Researcher: The target is a SET domain-containing protein.

Target sequence: MALPQGTYETLDDIPAHVWKGLPNSMKLGPSAVNPNRIGVWASRLIPKGKRFGPFVGERKKRSQVTSNVYMWEVYFPASGWMCVDATDPMKGNWLRYVNWARSSQEQNLFPLEINRAIYYKVLRWKPRFKKNKNPHCCIIS

Starting minibinder sequence: EMEGLSEEEEELRLRARNMGRVQGVNLSPADIRSLVAKAMSDPDAKDLGEKMAKLMDYFQEFARQ

Predicted structure:
């Protein structure tokens, strides 16, 4: 049993610099896809094509990273595959709290690599569950 | 020869690798190549963002095996 699953997050655990870097259009709160995690919520419609980033993290070898989800693998021509690792919240920015999609129906952001850095770009806002009036949760695939 | 199509392929390959890791599915280089090719050739995907969404659909089909 993964109690508390090791990835358990609360608002009290969010570093001050993450709050300071959070765009005015975004809020942090319980994730729509994993209630034991914090997610990022848009407080208003975000236009298709809006870009956020870069994803902040430490460059490490994959063997040095313990998380499967708080990091991106990125290819560097001289080094091969490396990780931009934000497993430690003190070493990441607000994008580390954007959750991974379980299906394309949940996804509203997608990644772009620009100069070996990962940016999150808006695919489109699309409500998946019409019964809910929730602000849309930022979900990346 | 190194036009925008090649750049889209690189973005999709990066995406597929990260999807595999997050979902706990081991993707061989051939698996990644196949999934990316399907997403790139999908007639319903007009831009990179839509191709990324299709890539997830094809990945889910692969992972059900």
């Amino acid at each position: 049993m993964a109690l508390p699953q090791g990835t358990y997050e609360t608002l009290d655990d969010i570093p001050a610099h993450v709050w300071k870097g959070l765009p005015n259009s975004m809020k942090l709160g319980p994730s729509a896809v994993n209630p034991n995690r914090i997610g990022v919520w848009a407080s208003r419609l975000i236009p298709k094509g809006k870009r956020f980033g870069p994803f902040v993290g430490e460059r490490k070898k994959r063997s040095q990273v313990t998380s499967n989800v708080y990091m991106w693998e990125v290819y560097f021509p001289a080094s091969g595959w490396m990780c931009v690792d934000a497993t430690d919240p003190m070493k990441g920015n607000w994008l580390r709290y954007v959750n991974w999609a379980r299906s394309s129906q949940e996804q509203n952001l997608f990644p772009l690599e620009i100069n070996r850095a990962i940016y999150y770009k808006v695919l489109r806002w699309k409500p998946r569950f019409k019964k809910n009036k929730n602000p849309h949760c930022c979900i990346i695939s | 020869e190194m036009e925008g199509l090649s750049e889209e392929e690189e973005e999709l390959r990066l995406r597929a690798r990260n999807m595999g890791r997050v979902q706990g599915v081991n993707l061989s280089p051939a698996d990644i190549r196949s999934l990316v090719a399907k997403a790139m050739s999908d007639p319903d995907a007009k831009d990179l963002g839509e191709k990324m969404a299709k890539l997830m659909d094809y990945f889910q089909e692969f992972a059900r095996q």

Modeller: All the structures, and every gain, loss or lack of change in binding, are computed estimates rather than measurements.

Researcher: The first round is N18Y, in the binder's first helix. N18 rests against target W72 and E73 and hydrogen-bonds to the E73 backbone. Is it true that N18Y would favor binding relative to the start?

Modeller: False; it is predicted to disfavor binding, so the start remains the running best. The variant has no reliable pose. A bulky ring may not fit where the short amide reaches the target's strand.

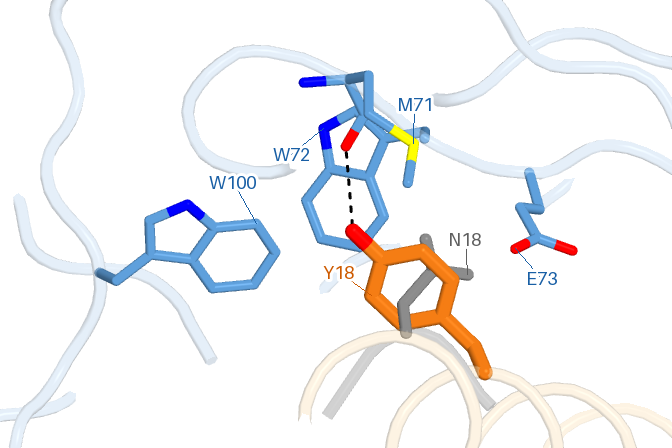
N18Y near target M71, W72, E73 and W100, with the old side chain gray, the new one orange and target residues blue. Throughout, dashed lines are the polar contacts of just the one model drawn; a bond that most other predictions lack is treated as absent in the text.

Researcher: In the same helix, binder E11 touches target L112 and E113 and hydrogen-bonds to the E113 backbone. Will the target be bound less tightly after E11N?

Modeller: No, far more tightly in the prediction, and this becomes the running best. N11 keeps the backbone bond and the L112 contact, while binder E10 now lies near the like-charged target E113. The gain probably comes from making that bond with a neutral amide, without pressing an acid against E113.

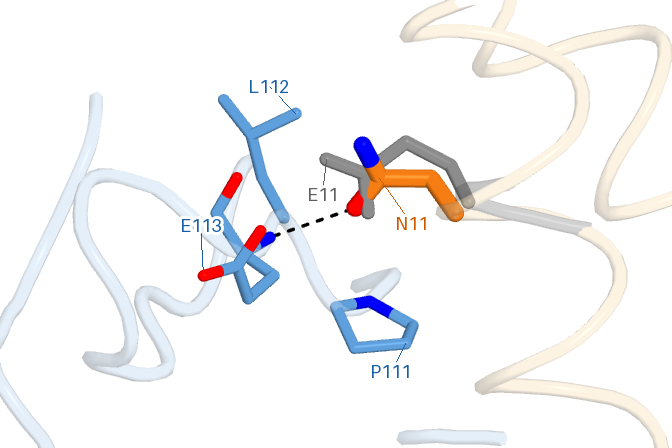
E11N beside target P111, L112 and E113.

Researcher: Binder R21, also in the first helix, lies against target N68, M71 and E73. It hydrogen-bonds to the N68 and M71 backbones and forms a salt bridge with E73, but sits near the target's positive R62. Is R21M predicted to bind more strongly?

Modeller: No, it appears to bind far more weakly. Methionine touches M71 and E73, and its backbone bonds to N68, but its side chain cannot replace arginine's polar interactions, the likely cause. Binder L14 also loses contact with target W72 and V74.

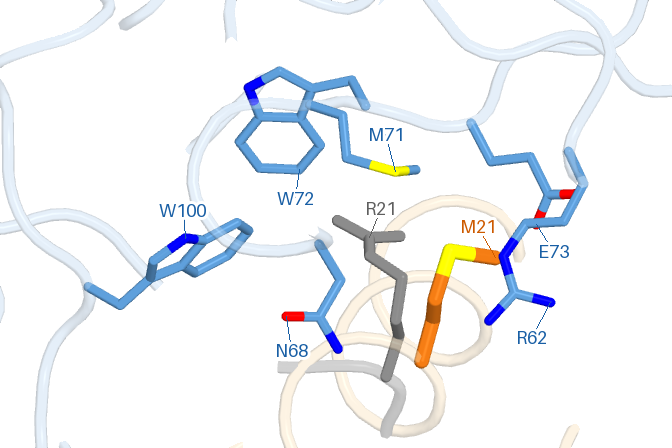
R21M among target R62, N68, M71 and E73.

Researcher: What happens to binding if we go with R21Q, putting a polar amide in that arginine's place?

Modeller: Predicted binding gets much weaker. Glutamine hydrogen-bonds to target R62 and E73, and through its backbone to N68. The salt bridge and M71 contacts are gone, and binder L14 loses the same packing. Neutral hydrogen bonds seem a poor substitute for arginine's network.

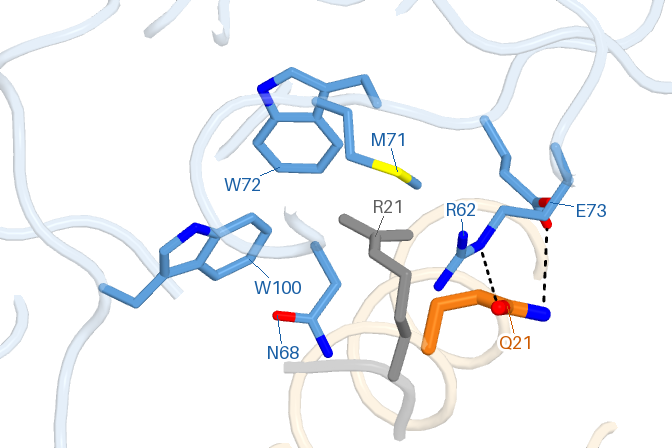
R21Q among target R62, N68, M71 and E73.

Researcher: E1, in the loop that begins the binder, has no lasting target contact. How should E1R rank against the running best?

Modeller: Level with it in predicted binding, so E1 stays. Arginine only grazes target Y75, probably too peripheral a contact to matter.

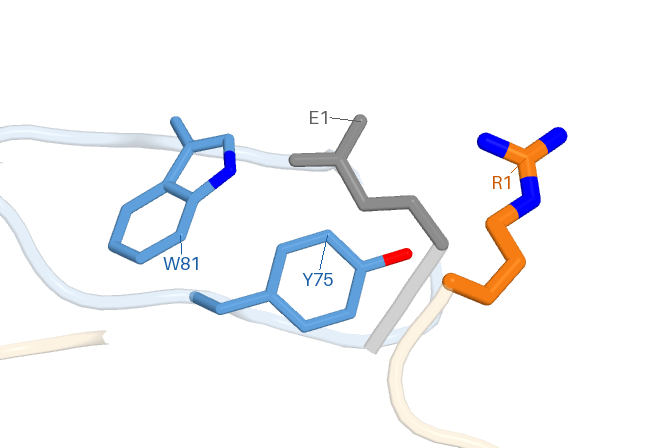
E1R with target Y75 and W81.

Researcher: Binder R17, in the first helix, leans on target W81 and E73 and forms a salt bridge with the latter. True or false: R17F would favor binding.

Modeller: False; it is predicted to disfavor binding heavily. No dependable pose emerges to show why, but a rigid, uncharged ring may be a poor match for a site that pairs tryptophan with an acid.

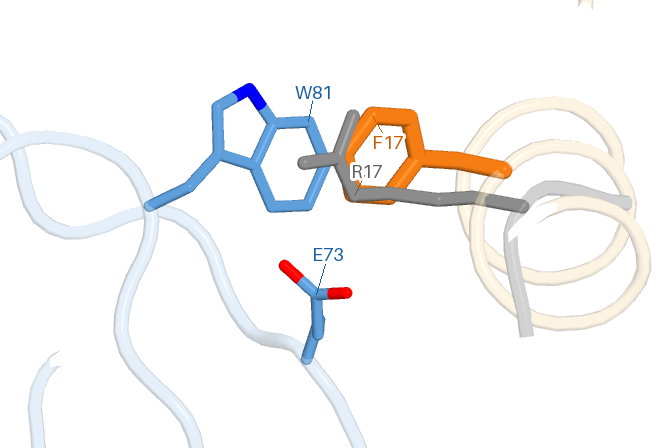
R17F beside target E73 and W81.

Researcher: In the binder's third helix, M56 nestles against target A101, S103 and S104. Will the target be bound less tightly after M56R?

Modeller: Yes, far less tightly, as modelled. Arginine's placement is uncertain. Plausibly, burying a charge against these small, neutral residues is costly in a way that burying methionine is not.

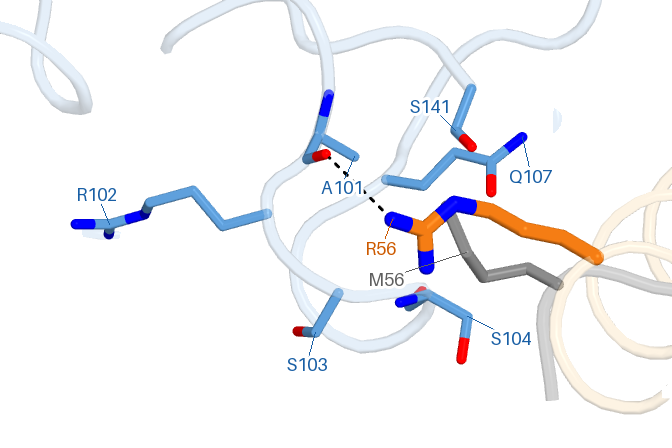
M56R near target A101, R102, S103 and S104.

Researcher: Binder N11 touches target L112 and bonds to the E113 backbone. Is N11M predicted to bind more strongly?

Modeller: No, it appears to bind much more weakly, with no trustworthy pose. Methionine is neutral too, so avoiding negative charge seems insufficient. The position probably also needs a compact polar group to bond with the backbone.

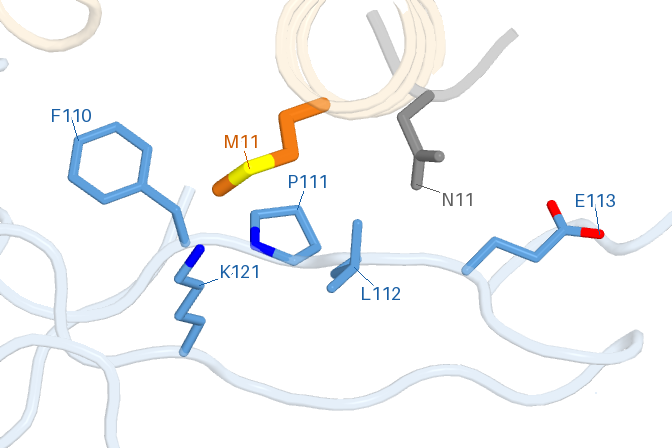
N11M near target P111, L112 and E113.

Researcher: What happens to binding with R17A, trimming the binder side chain that reaches target E73 and W81?

Modeller: Computed binding gets far weaker. Alanine still touches W81 but no longer reaches E73, and binder L14 loses target W72 and V74. The long side chain may both engage E73 and help seat the helix.

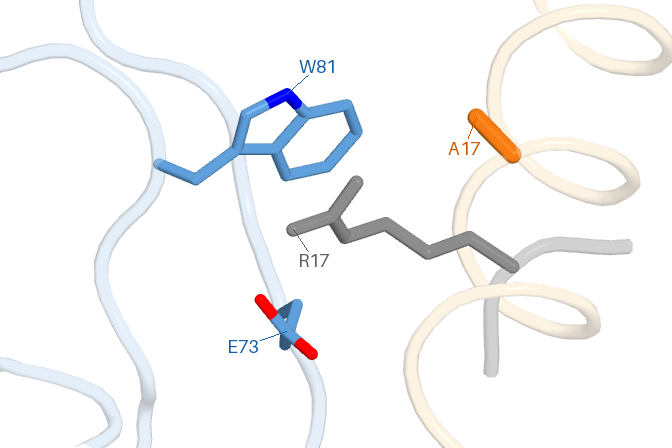
R17A beside target E73 and W81.

Researcher: With N11 in place, binder N18 still contacts target W72 and E73 and bonds to the E73 backbone. How should N18Y rank against this running best?

Modeller: Far below it in predicted binding, again without a reliable pose. Tyrosine fares poorly in both backgrounds, which suggests a local problem of size or lost hydrogen bonding.

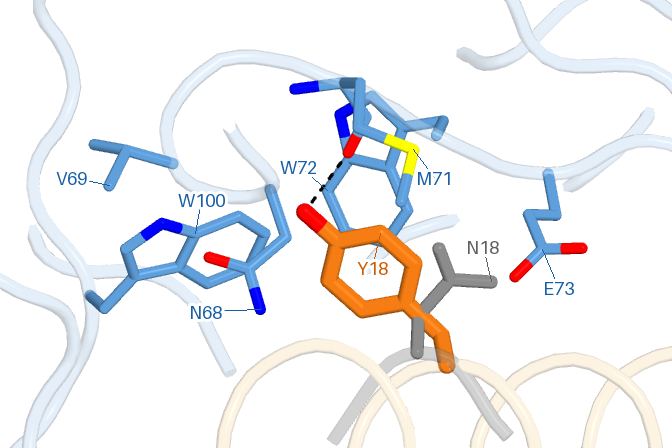
N18Y in the N11 background, near target M71, W72, E73 and W100.

Researcher: Binder Q60, in the third helix, hydrogen-bonds to the backbone of target R102 and touches S103. True or false: Q60Y would favor binding.

Modeller: False; predicted binding is about the same, and Q60 stays. Tyrosine lies against R102 and S103 without the hydrogen bond, while binder L14 gains target W81 and binder M56 gains target S141. Extra packing may offset the lost bond.

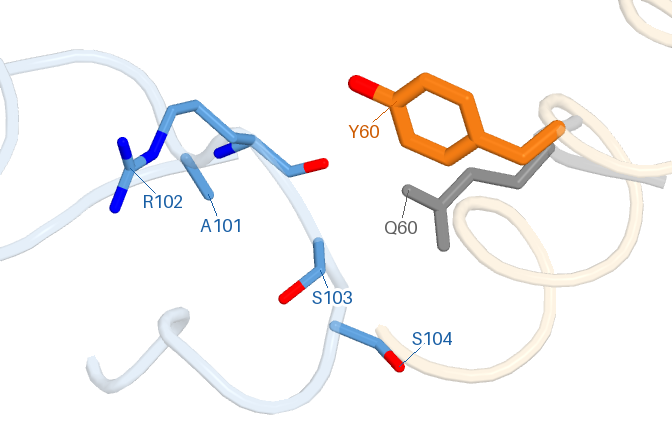
Q60Y beside target A101, R102, S103 and S104.

Researcher: D47, in a binder loop, forms a salt bridge with target K48. Will the target be bound less tightly after D47Y?

Modeller: No, about equally tightly by the prediction, and D47 is kept. Tyrosine finds no stable partner, and binder N11 loses its contact with target L112. The bridge seems to contribute little, as is common for ion pairs exposed to water.

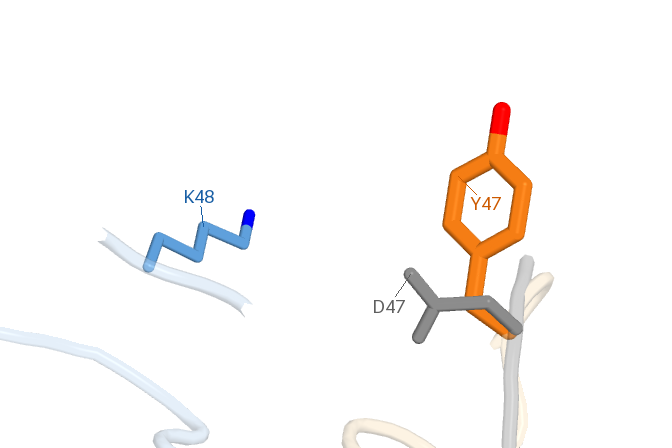
D47Y with target K48.

Researcher: Back to binder R21, with its bonds to target N68, M71 and E73. Is R21L predicted to bind more strongly?

Modeller: No, it appears to bind far more weakly. Leucine touches target R62 and E73 and bonds through its backbone to N68, while binder L14 again loses target W72 and V74. Like methionine and glutamine, it lacks arginine's charge and reach, which apparently outweigh any repulsion from R62.

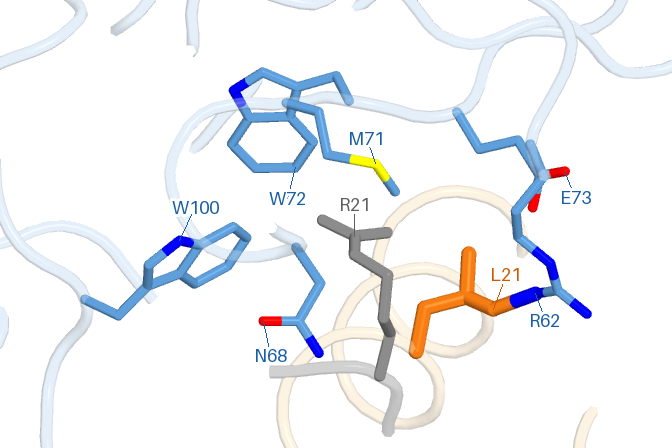
R21L among target R62, N68, M71 and E73.

Researcher: What happens to binding with E1K, where the binder's glutamate has no steady partner?

Modeller: Nothing really; predicted binding is roughly unchanged, so E1 remains. Lysine merely brushes target Y75 and P77. As with arginine, charge at this tip seems unimportant.

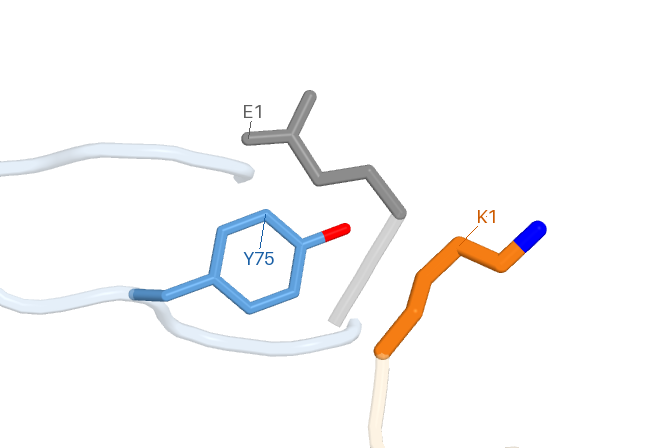
E1K near target Y75, with the old binder overlaid on the new pose.

Researcher: Binder R15, in the first helix, touches target P111 and S141, hydrogen-bonding to the serine's backbone and side chain. How should R15Y rank against the running best?

Modeller: Above it in predicted binding, so Y15 is carried forward with N11. Tyrosine keeps those interactions, adds packing against target W72 and W100, and hydrogen-bonds to target Q107. Binder M56 also reaches S141. The ring probably suits the tryptophan-lined surface, while its hydroxyl serves the polar edge.

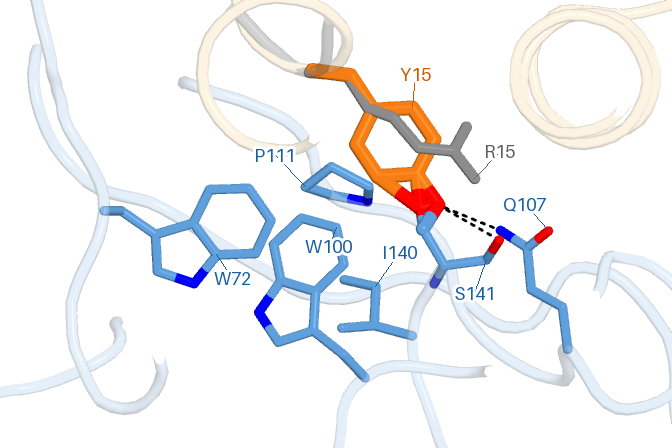
R15Y among target W72, W100, Q107, P111 and S141.

Researcher: Binder E10, in the first helix, has no steady target contact in this running best. True or false: E10R would favor binding.

Modeller: True, according to the prediction, and R10 joins the running best. It forms a salt bridge with target E113. Reversing the charge likely makes this part of the helix a better neighbor for that acid.

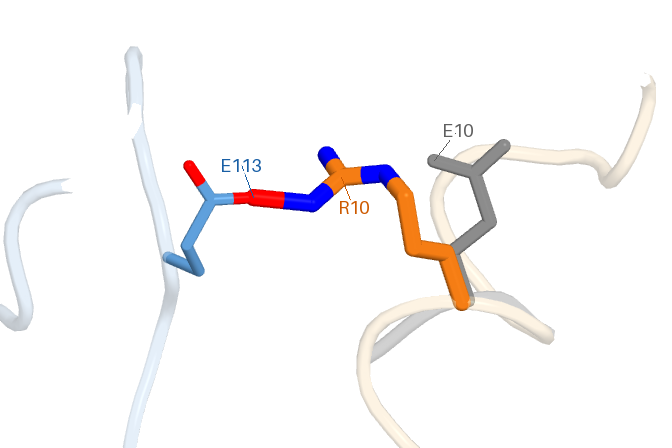
E10R with target E113.

Researcher: Binder R17 still rests on target W81 and pairs with E73. Will the target be bound less tightly after R17K?

Modeller: No, about equally tightly as modelled, and R17 stays. Lysine touches both residues, though without a salt bridge. Given the alanine and phenylalanine results, a long, positive side chain seems to matter more than that exact pairing.

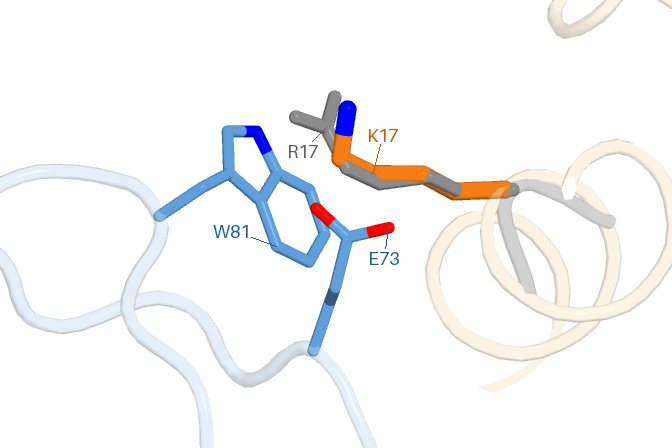
R17K beside target E73 and W81.

Researcher: Binder R10 has its salt bridge with target E113. Is R10K predicted to bind more strongly?

Modeller: No, it appears comparable, so R10 is retained. Lysine makes no persistent target contact, so the bridge alone does not explain the earlier gain. Removing glutamate, or simply having positive charge nearby, may be what counts.

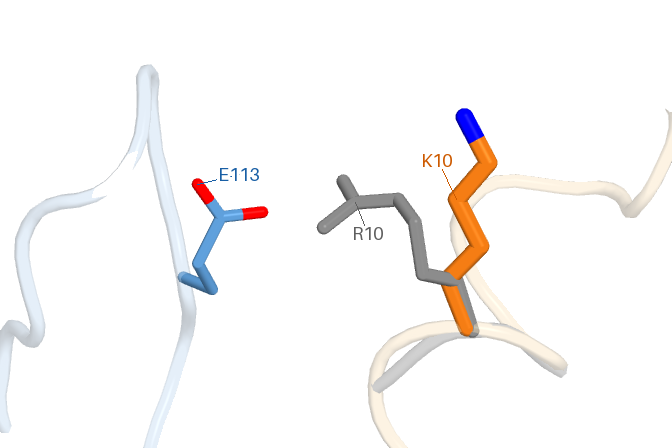
R10K with target E113.

Researcher: Which design ranks best overall?

Modeller: E10R+E11N+R15Y, which is predicted to bind far better than the start and has a confidently modelled interface.

Its sequence: EMEGLSEEERNLRLYARNMGRVQGVNLSPADIRSLVAKAMSDPDAKDLGEKMAKLMDYFQEFARQ

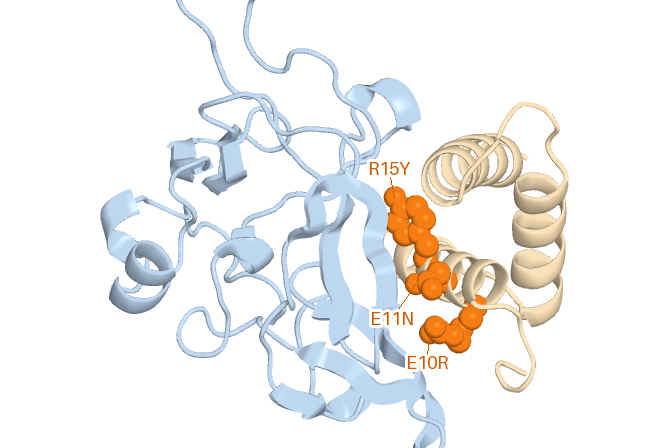
The whole final complex, with the target pale blue, the binder pale orange and the side chains of E10R+E11N+R15Y as orange spheres.

Researcher: What does this target want from a binder?

Modeller: The predictions favor an interface carried mainly by the binder's first helix. Near target E113, they favor asparagine at position 11 to bond with the backbone, and arginine or lysine at 10. At 15 they prefer tyrosine to arginine. Its contacts with target W72, P111 and Q107 persist in the final model, whereas those with W100 and S141 do not. Binder L14 and V22 add nonpolar packing around the target's tryptophans, though neither is varied here.

Around target E73, the predictions favor a long, positive side chain at 17, asparagine at 18 and arginine at 21. In the third helix, they prefer methionine at 56 against target A101, S103 and S104, while binder L48 and M52, also unvaried, cover target F110. Binder positions 1, 47 and 60 tolerate the substitutions tried.

The choices to avoid, on these predictions, are glutamate at 10 or 11, methionine at 11, alanine or phenylalanine at 17, tyrosine at 18, neutral replacements at 21 and arginine at 56.